# Reading a nanobody interface on SprT

The nanobody studied here covers a patch of the SprT protein from Shewanella oneidensis where helices meet a loop. The helices present aromatic and aliphatic side chains alongside charged ones, and the loop offers basic residues and exposed backbone.

Target sequence: MQQQILERIEDCYQQAEAYFKRAFPRPTTQFTLRGRSAGTAHLQQNRLRFNPVLLRENSEAFLAEVVPHEISHLLCFQIFGKTKPHGREWQSIMLKLFKISPNTTHNFDTQSVKGKDVEYRCACGPIRLGIRRHNKVLRGETRYLCKRCHTHLTLA

Starting nanobody: QVQLVESGGGVVQPGRSLRLSCAASGFTSGIETMGWYRQAPGKQRELVASIHVAFGFINYADSVKGRFTISRDNSKNTMYLQMNSLKPEDTAVYYCATTIYLRLIRYTYWGQGTQVTVSS

Modelled complex:
């Protein structure tokens, strides 16, 4: 799946280079974004980050919309400089180059993340931890403390 | 072989109008922007107006908005600057400029300039 995203990125850039009659530097791409955002463009670093959970759950929408959405931010910066993030310049790239309605939302289904929690335990008793924090614990990225009793939360 | 030739400058009284022309030749393709810049004595060259060719976006310096109009002849590589309600502070050498990209490198070409003098 991530390889298909990299191929889609190259396709978008080839399309842009043919359209604008100039070369554009290819971005670095990471699948490290967390939370509710599907993707982000880092203009100064020429870098794209995508949410691997949302990608796995919404791969067709990523290929069709999210990838060109974020690339349009990079292209807009490189062509026009600093502009409003979803202003007329970005909208023109989306509509005229990529032929995509210039939507600003990333309202992908987050069901696997949002609305789920996991029971943990501290000295005070049971406590619910959101799925995002739970996943960080599982990956070894952090541990959480109970604000009331100051003991580490442990999986029940 | 690339040439930009300005014309239309001159001496006029305040409140009058001038129309500048810029004829571009020797460009085969790939013009990204076209614009007018000006430089008054002792000052830095400043943007007056520009067209970004890809989508036709036009930008003006705040000092000329509502008074100056940039346009382009669709059948020719000719750009115009209609300068209305001229003021003494518009006195400057006006330069036509274009940009192209060859791969990742941006090239800017300049005309020789045309003098505009607004005085009574």
């Amino acid at each position: 799946m991530q390889q298909q995203i990299l191929e889609r990125i190259e396709d978008c850039y080839q399309q842009a280079e043919a359209y604008f009659k100039r070369a554009f530097p290819r971005p670095t791409t990471q699948f490290t974004l967390r939370g509710r955002s599907a993707g982000t463009a880092h203009l100064q670093q020429n870098r794209l980050r995508f949410n691997p959970v949302l990608l796995r759950e919404n791969s067709e929408a990523f290929l069709a919309e999210v990838v060109p959405h974020e690339i349009s931010h990079l292209l807009c910066f490189q062509i026009f400089g600093k502009t409003k993030p979803h202003g007329r310049e970005w909208q023109s790239i989306m509509l005229k180059l990529f032929k995509i309605s210039p939507n600003t939302t990333h309202n992908f289904d987050t069901q696997s993340v949002k609305g789920k929690d996991v029971e943990y335990r501290c000295a005070c008793g049971p406590i619910r931890l959101g799925i995002r924090r739970h996943n960080k614990v599982l990956r070894g990225e952090t541990r959480y403390l109970c604000k009331r009793c100051h003991t580490h939360l442990t999986l029940a | 072989q690339v040439q930009l030739v300005e014309s239309g400058g001159g001496v006029v009284q305040p409140g009058r109008s001038l129309r500048l022309s810029c004829a571009a030749s020797g460009f085969t393709s790939g013009i990204e922007t076209m614009g007018w810049y000006r430089q008054a004595p002792g000052k830095q060259r400043e943007l007056v107006a520009s067209i970004h060719v890809a989508f036709g976006f036009i930008n003006y310096a705040d000092s000329v908005k509502g008074r100056f109009t940039i346009s382009r002849d669709n059948s020719k590589n000719t750009m115009y600057l209609q300068m209305n309600s001229l003021k003494p502070e518009d006195t400057a050498v006006y330069y036509c400029a274009t940009t192209i990209y060859l791969r990742l490198i941006r090239y800017t070409y300049w005309g020789q300039g045309t003098q505009v003098t607004v005085s009574s």

Every structure and binding effect described here is computed, not measured. Numbering runs sequentially along each chain, without an antibody scheme. Target residues are labelled as such, and all others belong to the nanobody, whose binding loops are CDR1, CDR2 and CDR3.

## CDR2 and the helical face

In the starting design, Phe55 of CDR2 nestles among target Tyr19, Phe20, Phe80, Ser92, Ile93 and Lys96. What does Phe55 to Leu do? Predicted affinity is about the same, and the mutation is not kept. Leucine loses target Tyr19 and Ile93, but backbone hydrogen bonds appear from Leu55 to target Lys96 and from Ala54 to target Tyr19, perhaps compensating.

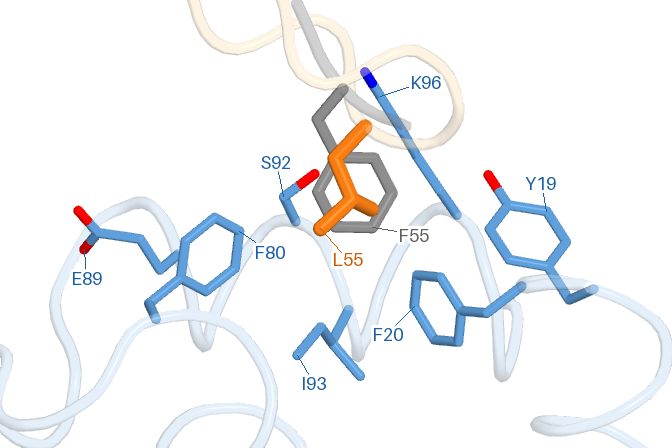
Phe55 to Leu, with the old side chain gray, the new one orange, and target residues including Tyr19, Phe20, Phe80 and Lys96 blue. Throughout, dashed lines are the polar contacts of just the one model drawn; some don't hold up in repeat predictions, and the text doesn't count them.

Phe57 rests on target Phe80, Arg88, Glu89 and Ser92, while Arg103 in CDR3 pairs its backbone with that of target Ala23. What if Phe55 to Val, Phe57 to Gln and Arg103 to Phe come together? The mutant is predicted to bind far worse and has no reliable placement. Lost hydrophobic bulk in CDR2 is one possible cause.

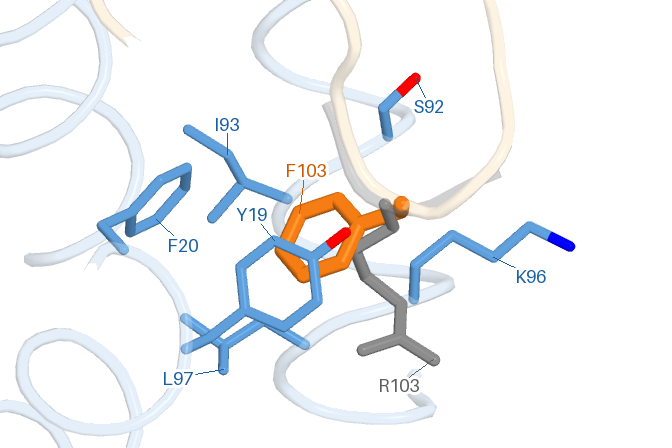
Arg103 to Phe, with the old binder overlaid on the new pose, near target Tyr19, Phe20, Ile93 and Lys96.

His52 in CDR2 lies against target Ile79 and Phe80. How does His52 to Met fare? Predicted affinity is lower, and the binding geometry becomes uncertain. A flexible chain may be a poor substitute for the compact, polar ring.

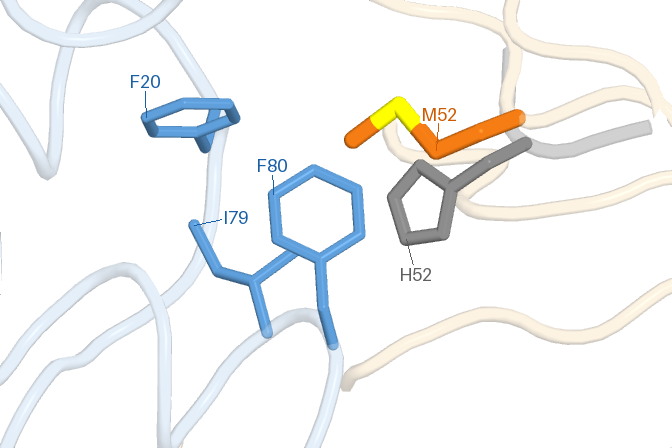
His52 to Met beside target Phe20, Ile79 and Phe80.

Gly30 in CDR1 makes no consistent contact, and Ile58 in CDR2 only grazes target Arg88. What follows from Gly30 to Leu with Ile58 to Pro? The pair is predicted to diminish binding. Leu30 reaches target Lys21 and the Pro58 backbone hydrogen-bonds to target Arg88, so the contacts do not explain the loss.

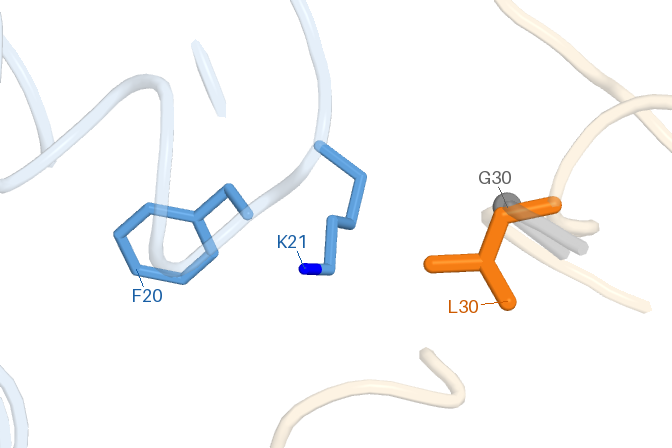
Gly30 to Leu beside target Phe20 and Lys21.

Leu104 in CDR3 covers target Ala23, Phe24 and Pro25 on the loop, while Phe55 sits among the helices. What about Phe55 to Thr with Leu104 to Phe? Predicted affinity is far lower, with no dependable pose. Small, polar threonine may underfill the hydrophobic site, though the larger residue at 104 could also contribute.

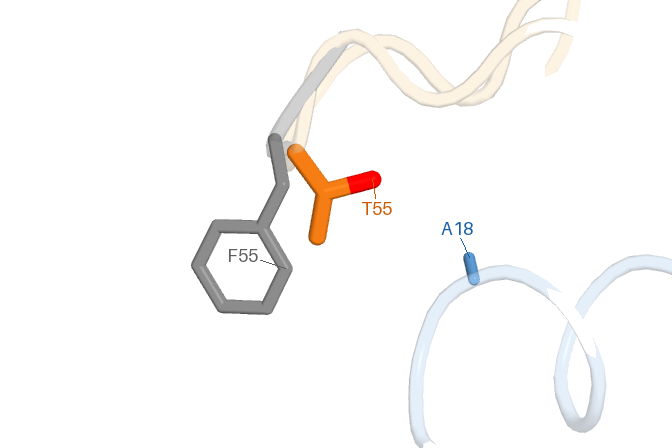
Phe55 to Thr near target Ala18, with the old binder overlaid on the new pose.

Phe55 and Phe57 both touch target Phe80, and Ile58 lies at the edge by target Arg88. How do Phe55 to Asn, Phe57 to Asp and Ile58 to Glu affect the complex? This mutant is predicted to bind far worse and finds no settled position. Burying such polar groups probably costs too much in lost hydration.

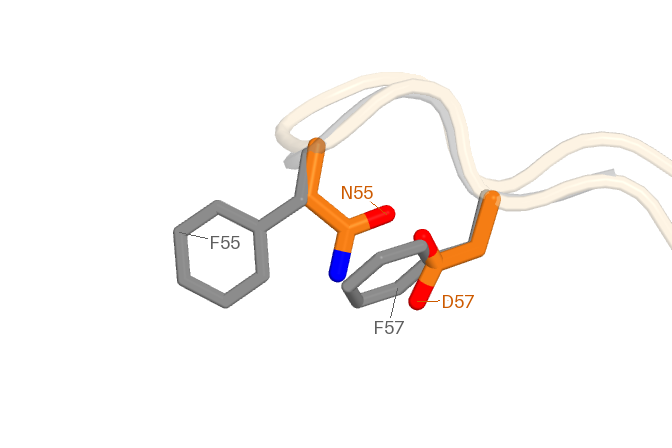
Phe55 to Asn and Phe57 to Asp, with the old binder superimposed on the new pose.

Phe57 touches target Arg88 as well as target Phe80 and Glu89. What does Phe57 to Asp do alone? It is predicted to diminish binding sharply, leaving the pose unresolved. Any attraction to the arginine is probably outweighed by lost hydrophobic contact and repulsion from the glutamate. The start remains the best design so far.

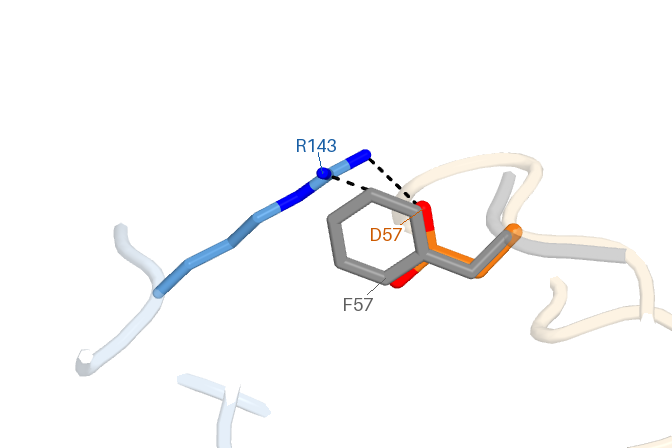
Phe57 to Asp near target Arg143, with the old binder superimposed on the new pose.

## The CDR2 turn and its neighbours

Gly56 has no regular partner, although it adjoins Phe55 in its site between the target helices. What happens with Phe55 to Leu plus Gly56 to Asp? The mutant is predicted to bind far better and becomes the best design so far.

Leu55 touches target Tyr19, Phe20, Phe80, Ile93 and Lys96, the backbone bonds seen with leucine alone return, and His52 reaches target Phe20. Since leucine alone is neutral, Asp56 appears to make the difference, at least beside Leu55. It only brushes target Lys96, but opposite charges can attract without close contact.

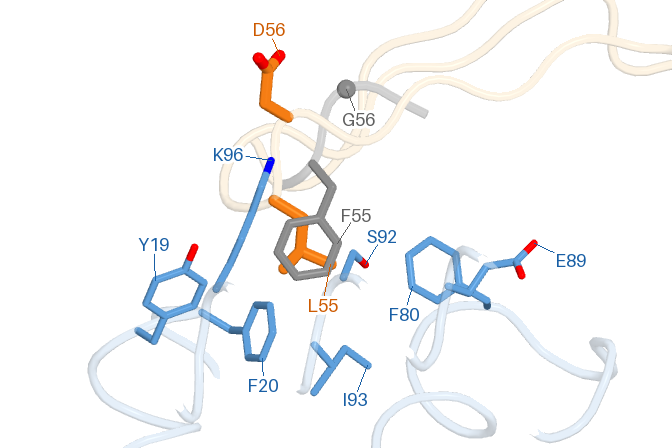
Phe55 to Leu and Gly56 to Asp among target residues including Tyr19, Phe20, Phe80 and Lys96.

In this design, the Ile58 backbone hydrogen-bonds to target Arg88. Does Ile58 to Gln matter? Predicted affinity hardly moves, and isoleucine stays. Glutamine makes the same bond, as expected for a main-chain interaction.

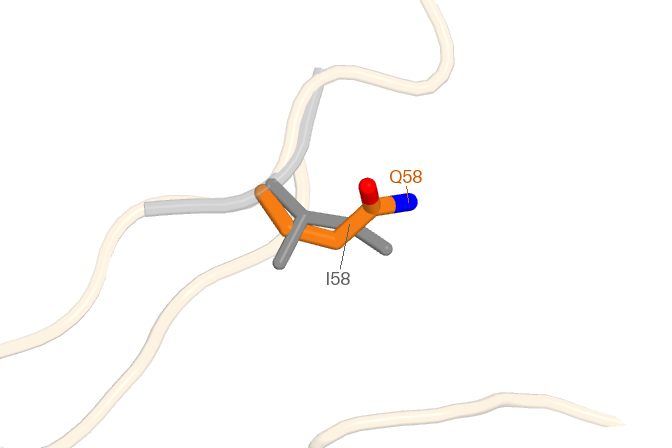
Ile58 to Gln in close-up.

His52 now touches target Phe20 and Phe80, and Arg103 both bonds to and leans on target Ala23. What comes of His52 to Leu with Arg103 to Gly? Predicted binding is essentially unchanged, so the pair is not adopted. Leu52 adds target Ile79, Leu55 adds target Ser92, and Gly103 retains the backbone bond. Both mutations may be neutral here, or their effects may cancel.

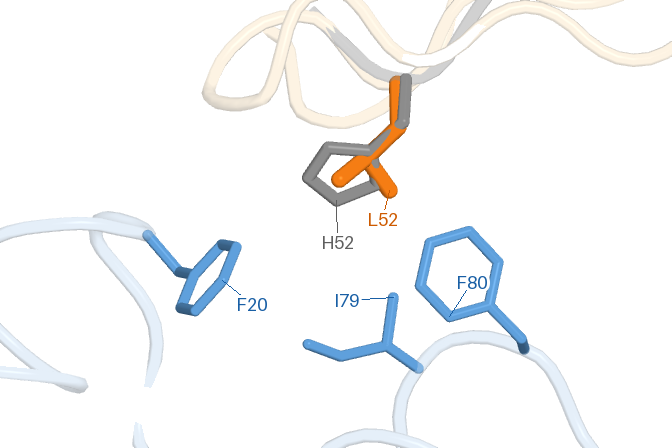
His52 to Leu beside target Phe20, Ile79 and Phe80.

His52 and Ala54 lie against the target's aromatic cluster of Tyr19, Phe20 and Phe80, while Tyr101 in CDR3 touches and hydrogen-bonds to target Arg22. How do His52 to Tyr, Ala54 to Phe and Tyr101 to Glu fare? Predicted affinity is far lower, and no trustworthy pose emerges. The larger rings may crowd CDR2, and losing Tyr101 may also matter.

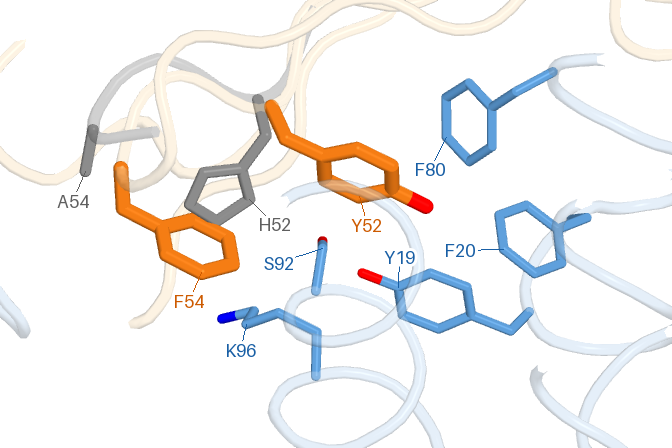
His52 to Tyr and Ala54 to Phe near target Tyr19, Phe20 and Phe80, with the old binder overlaid on the new pose.

Ala54 meets target Tyr19 and Phe20, Phe57 spans target Phe80, Arg88, Glu89 and Ser92, and Ile58 bonds to target Arg88. What about Ala54 to Pro, Phe57 to Leu and Ile58 to Pro? Together they are predicted to boost binding, and all are carried forward. Each keeps its partners, while His52 gains target Ile79 and Leu55 gains target Ser92. The prolines may stiffen CDR2 in a suitable shape, although no single mutation can take the credit.

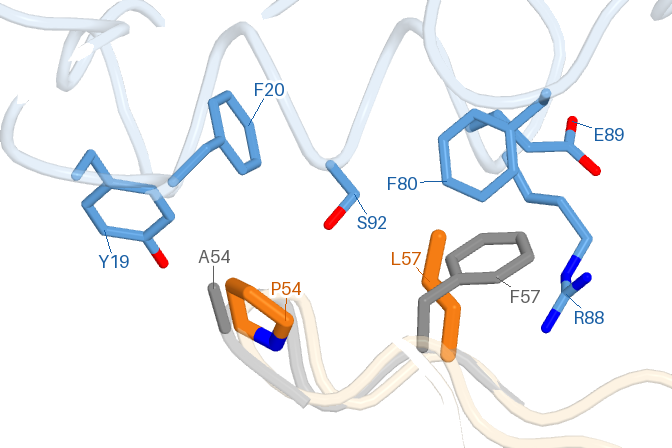
Phe57 to Leu and Ala54 to Pro with target Tyr19, Phe20, Phe80, Arg88, Glu89 and Ser92.

Pro54 sits against target Tyr19 and Phe20, with a backbone bond to the tyrosine. What does Pro54 to Leu do? The mutant is predicted to bind worse. Leucine keeps those contacts, but His52 loses target Ile79, and Leu55 loses target Tyr19 and Ile93. This suggests that proline helps position its neighbours.

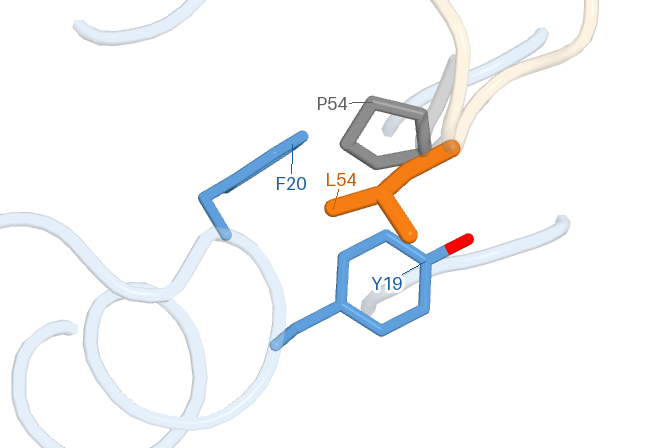
Pro54 to Leu beside target Tyr19 and Phe20.

## The aromatic cluster and the target loop

In the best design so far, His52 contacts target Phe20, Ile79 and Phe80. How does His52 to Leu fare by itself? Predicted affinity is far lower. Leu52 misses target Phe20, Leu55 loses target Ile93, and the backbone bond between Arg103 and target Ala23 disappears. The earlier, neutral Leu52 mutant has a different CDR2 as well as Gly103, so the cost seems to depend on context.

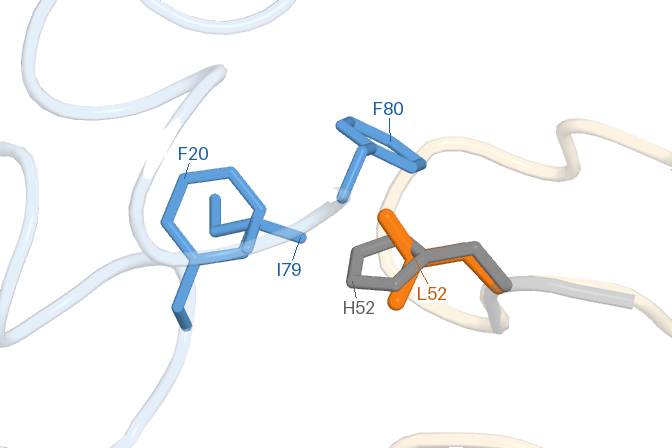
His52 to Leu with target Phe20, Ile79 and Phe80.

Glu32 in CDR1 forms a salt bridge with target Arg22, while His52 and Pro54 share target Phe20. What results from Glu32 to Asp, His52 to Leu and Pro54 to Ala? They are predicted to diminish binding. Asp32 only skims target Phe20 and Arg22, probably being too short for the bridge. Leu52 again lacks target Phe20, while Ala54 keeps the proline's contacts.

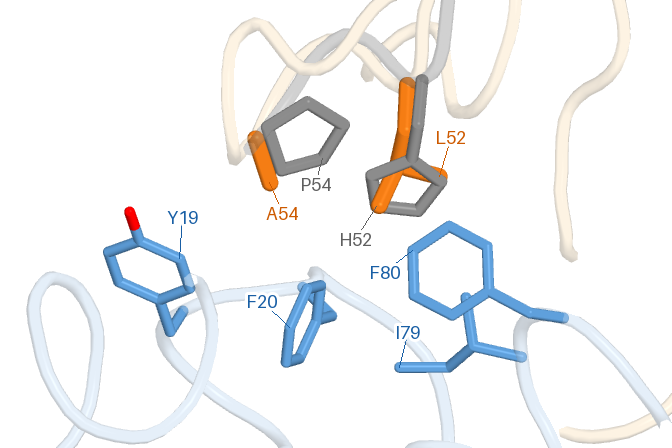
His52 to Leu and Pro54 to Ala beside target Tyr19, Phe20, Ile79 and Phe80.

Pro54 and Leu57 lie on the target helices, and Arg103 lies against target Ala23. What if Pro54 to Ala and Leu57 to Phe accompany Arg103 to Gly? The mutant is predicted to bind worse. Positions 54 and 57 keep their partners and Gly103 keeps the backbone bond, but His52 loses target Ile79, and Leu55 loses target Tyr19 and Ser92. The CDR2 reversions probably loosen the fit.

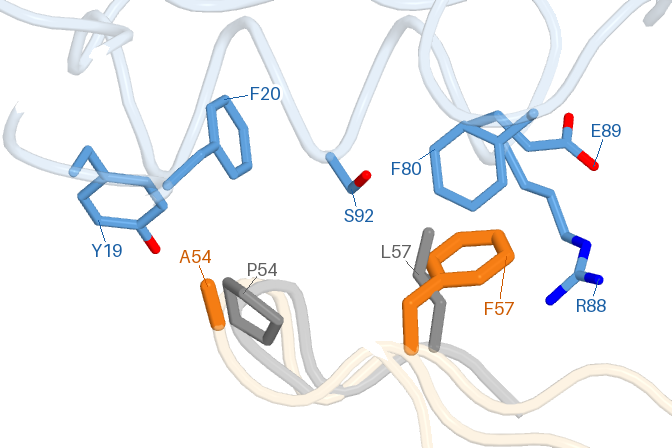
Leu57 to Phe and Pro54 to Ala among target residues including Tyr19, Phe20, Phe80 and Arg88.

Arg103 rests on target Ala23 and hydrogen-bonds to it, backbone to backbone. What does Arg103 to Gly do alone? Predicted affinity is slightly higher, making this the best design so far. The bond survives without the side chain, and no new contact explains the gain. Removing a positive charge near the target's basic loop may help a little.

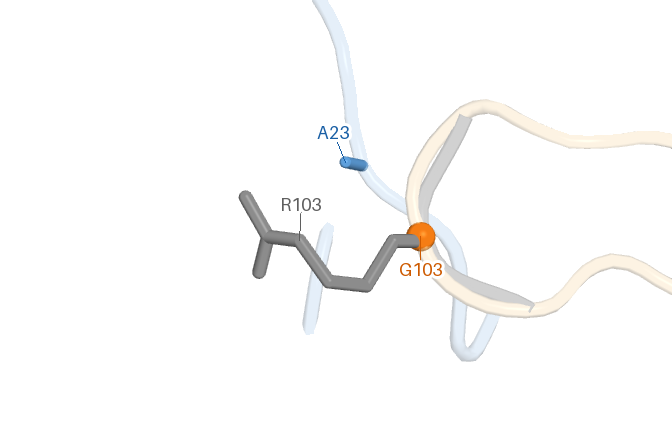
Arg103 to Gly beside target Ala23.

Leu55 fills the site between the helices, while Pro58 and Gly103 make backbone bonds to target Arg88 and Ala23, respectively. How do Leu55 to Tyr, Pro58 to Glu and Gly103 to Ile fare? They are predicted to diminish binding greatly, and the nanobody cannot be placed with confidence. A buried hydroxyl or altered loop shapes could be responsible.

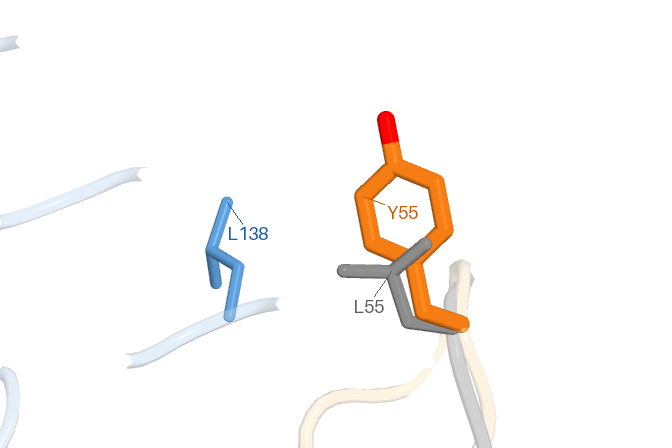
Leu55 to Tyr near target Leu138, with the old binder overlaid on the new pose.

## The whole interface

The best design overall carries Ala54 to Pro, Phe55 to Leu, Gly56 to Asp, Phe57 to Leu, Ile58 to Pro and Arg103 to Gly. It is predicted to bind far better than the start, with a confidently modelled interface.

Its sequence: QVQLVESGGGVVQPGRSLRLSCAASGFTSGIETMGWYRQAPGKQRELVASIHVPLDLPNYADSVKGRFTISRDNSKNTMYLQMNSLKPEDTAVYYCATTIYLGLIRYTYWGQGTQVTVSS

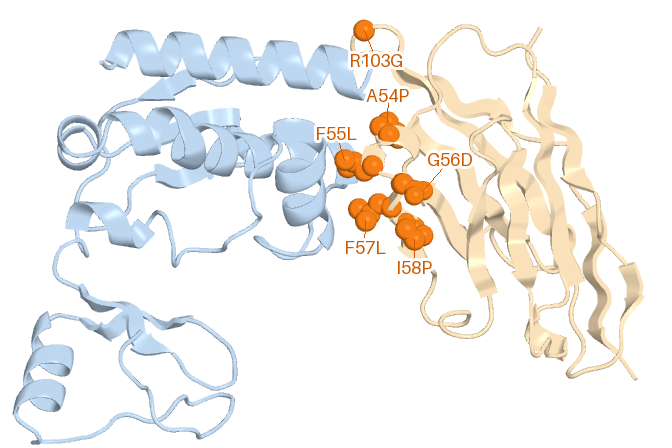
The final complex, with the target pale blue, the binder pale orange and side chains that differ from the start as orange spheres.

What does SprT want from a binder? On the helical face, the predictions favor a largely hydrophobic CDR2 gathered around target Tyr19, Phe20 and Phe80. That means histidine at 52, proline at 54, and leucines at 55 and 57, where phenylalanine also fits. They also favor aspartate at 56, near target Lys96, while position 58 engages target Arg88 through its backbone.

Along the target loop, the favored design keeps Glu32 and Tyr101 on target Arg22, and Leu104 on target Ala23 and Phe24, though none of these nanobody residues is varied alone. Position 103 appears to need only its backbone, so glycine suffices.

The predictions argue against aspartate at 57, leucine at 54, and methionine or leucine as a lone replacement for His52. Combinations that put a small or polar side chain at 55 are also consistently predicted to bind far worse.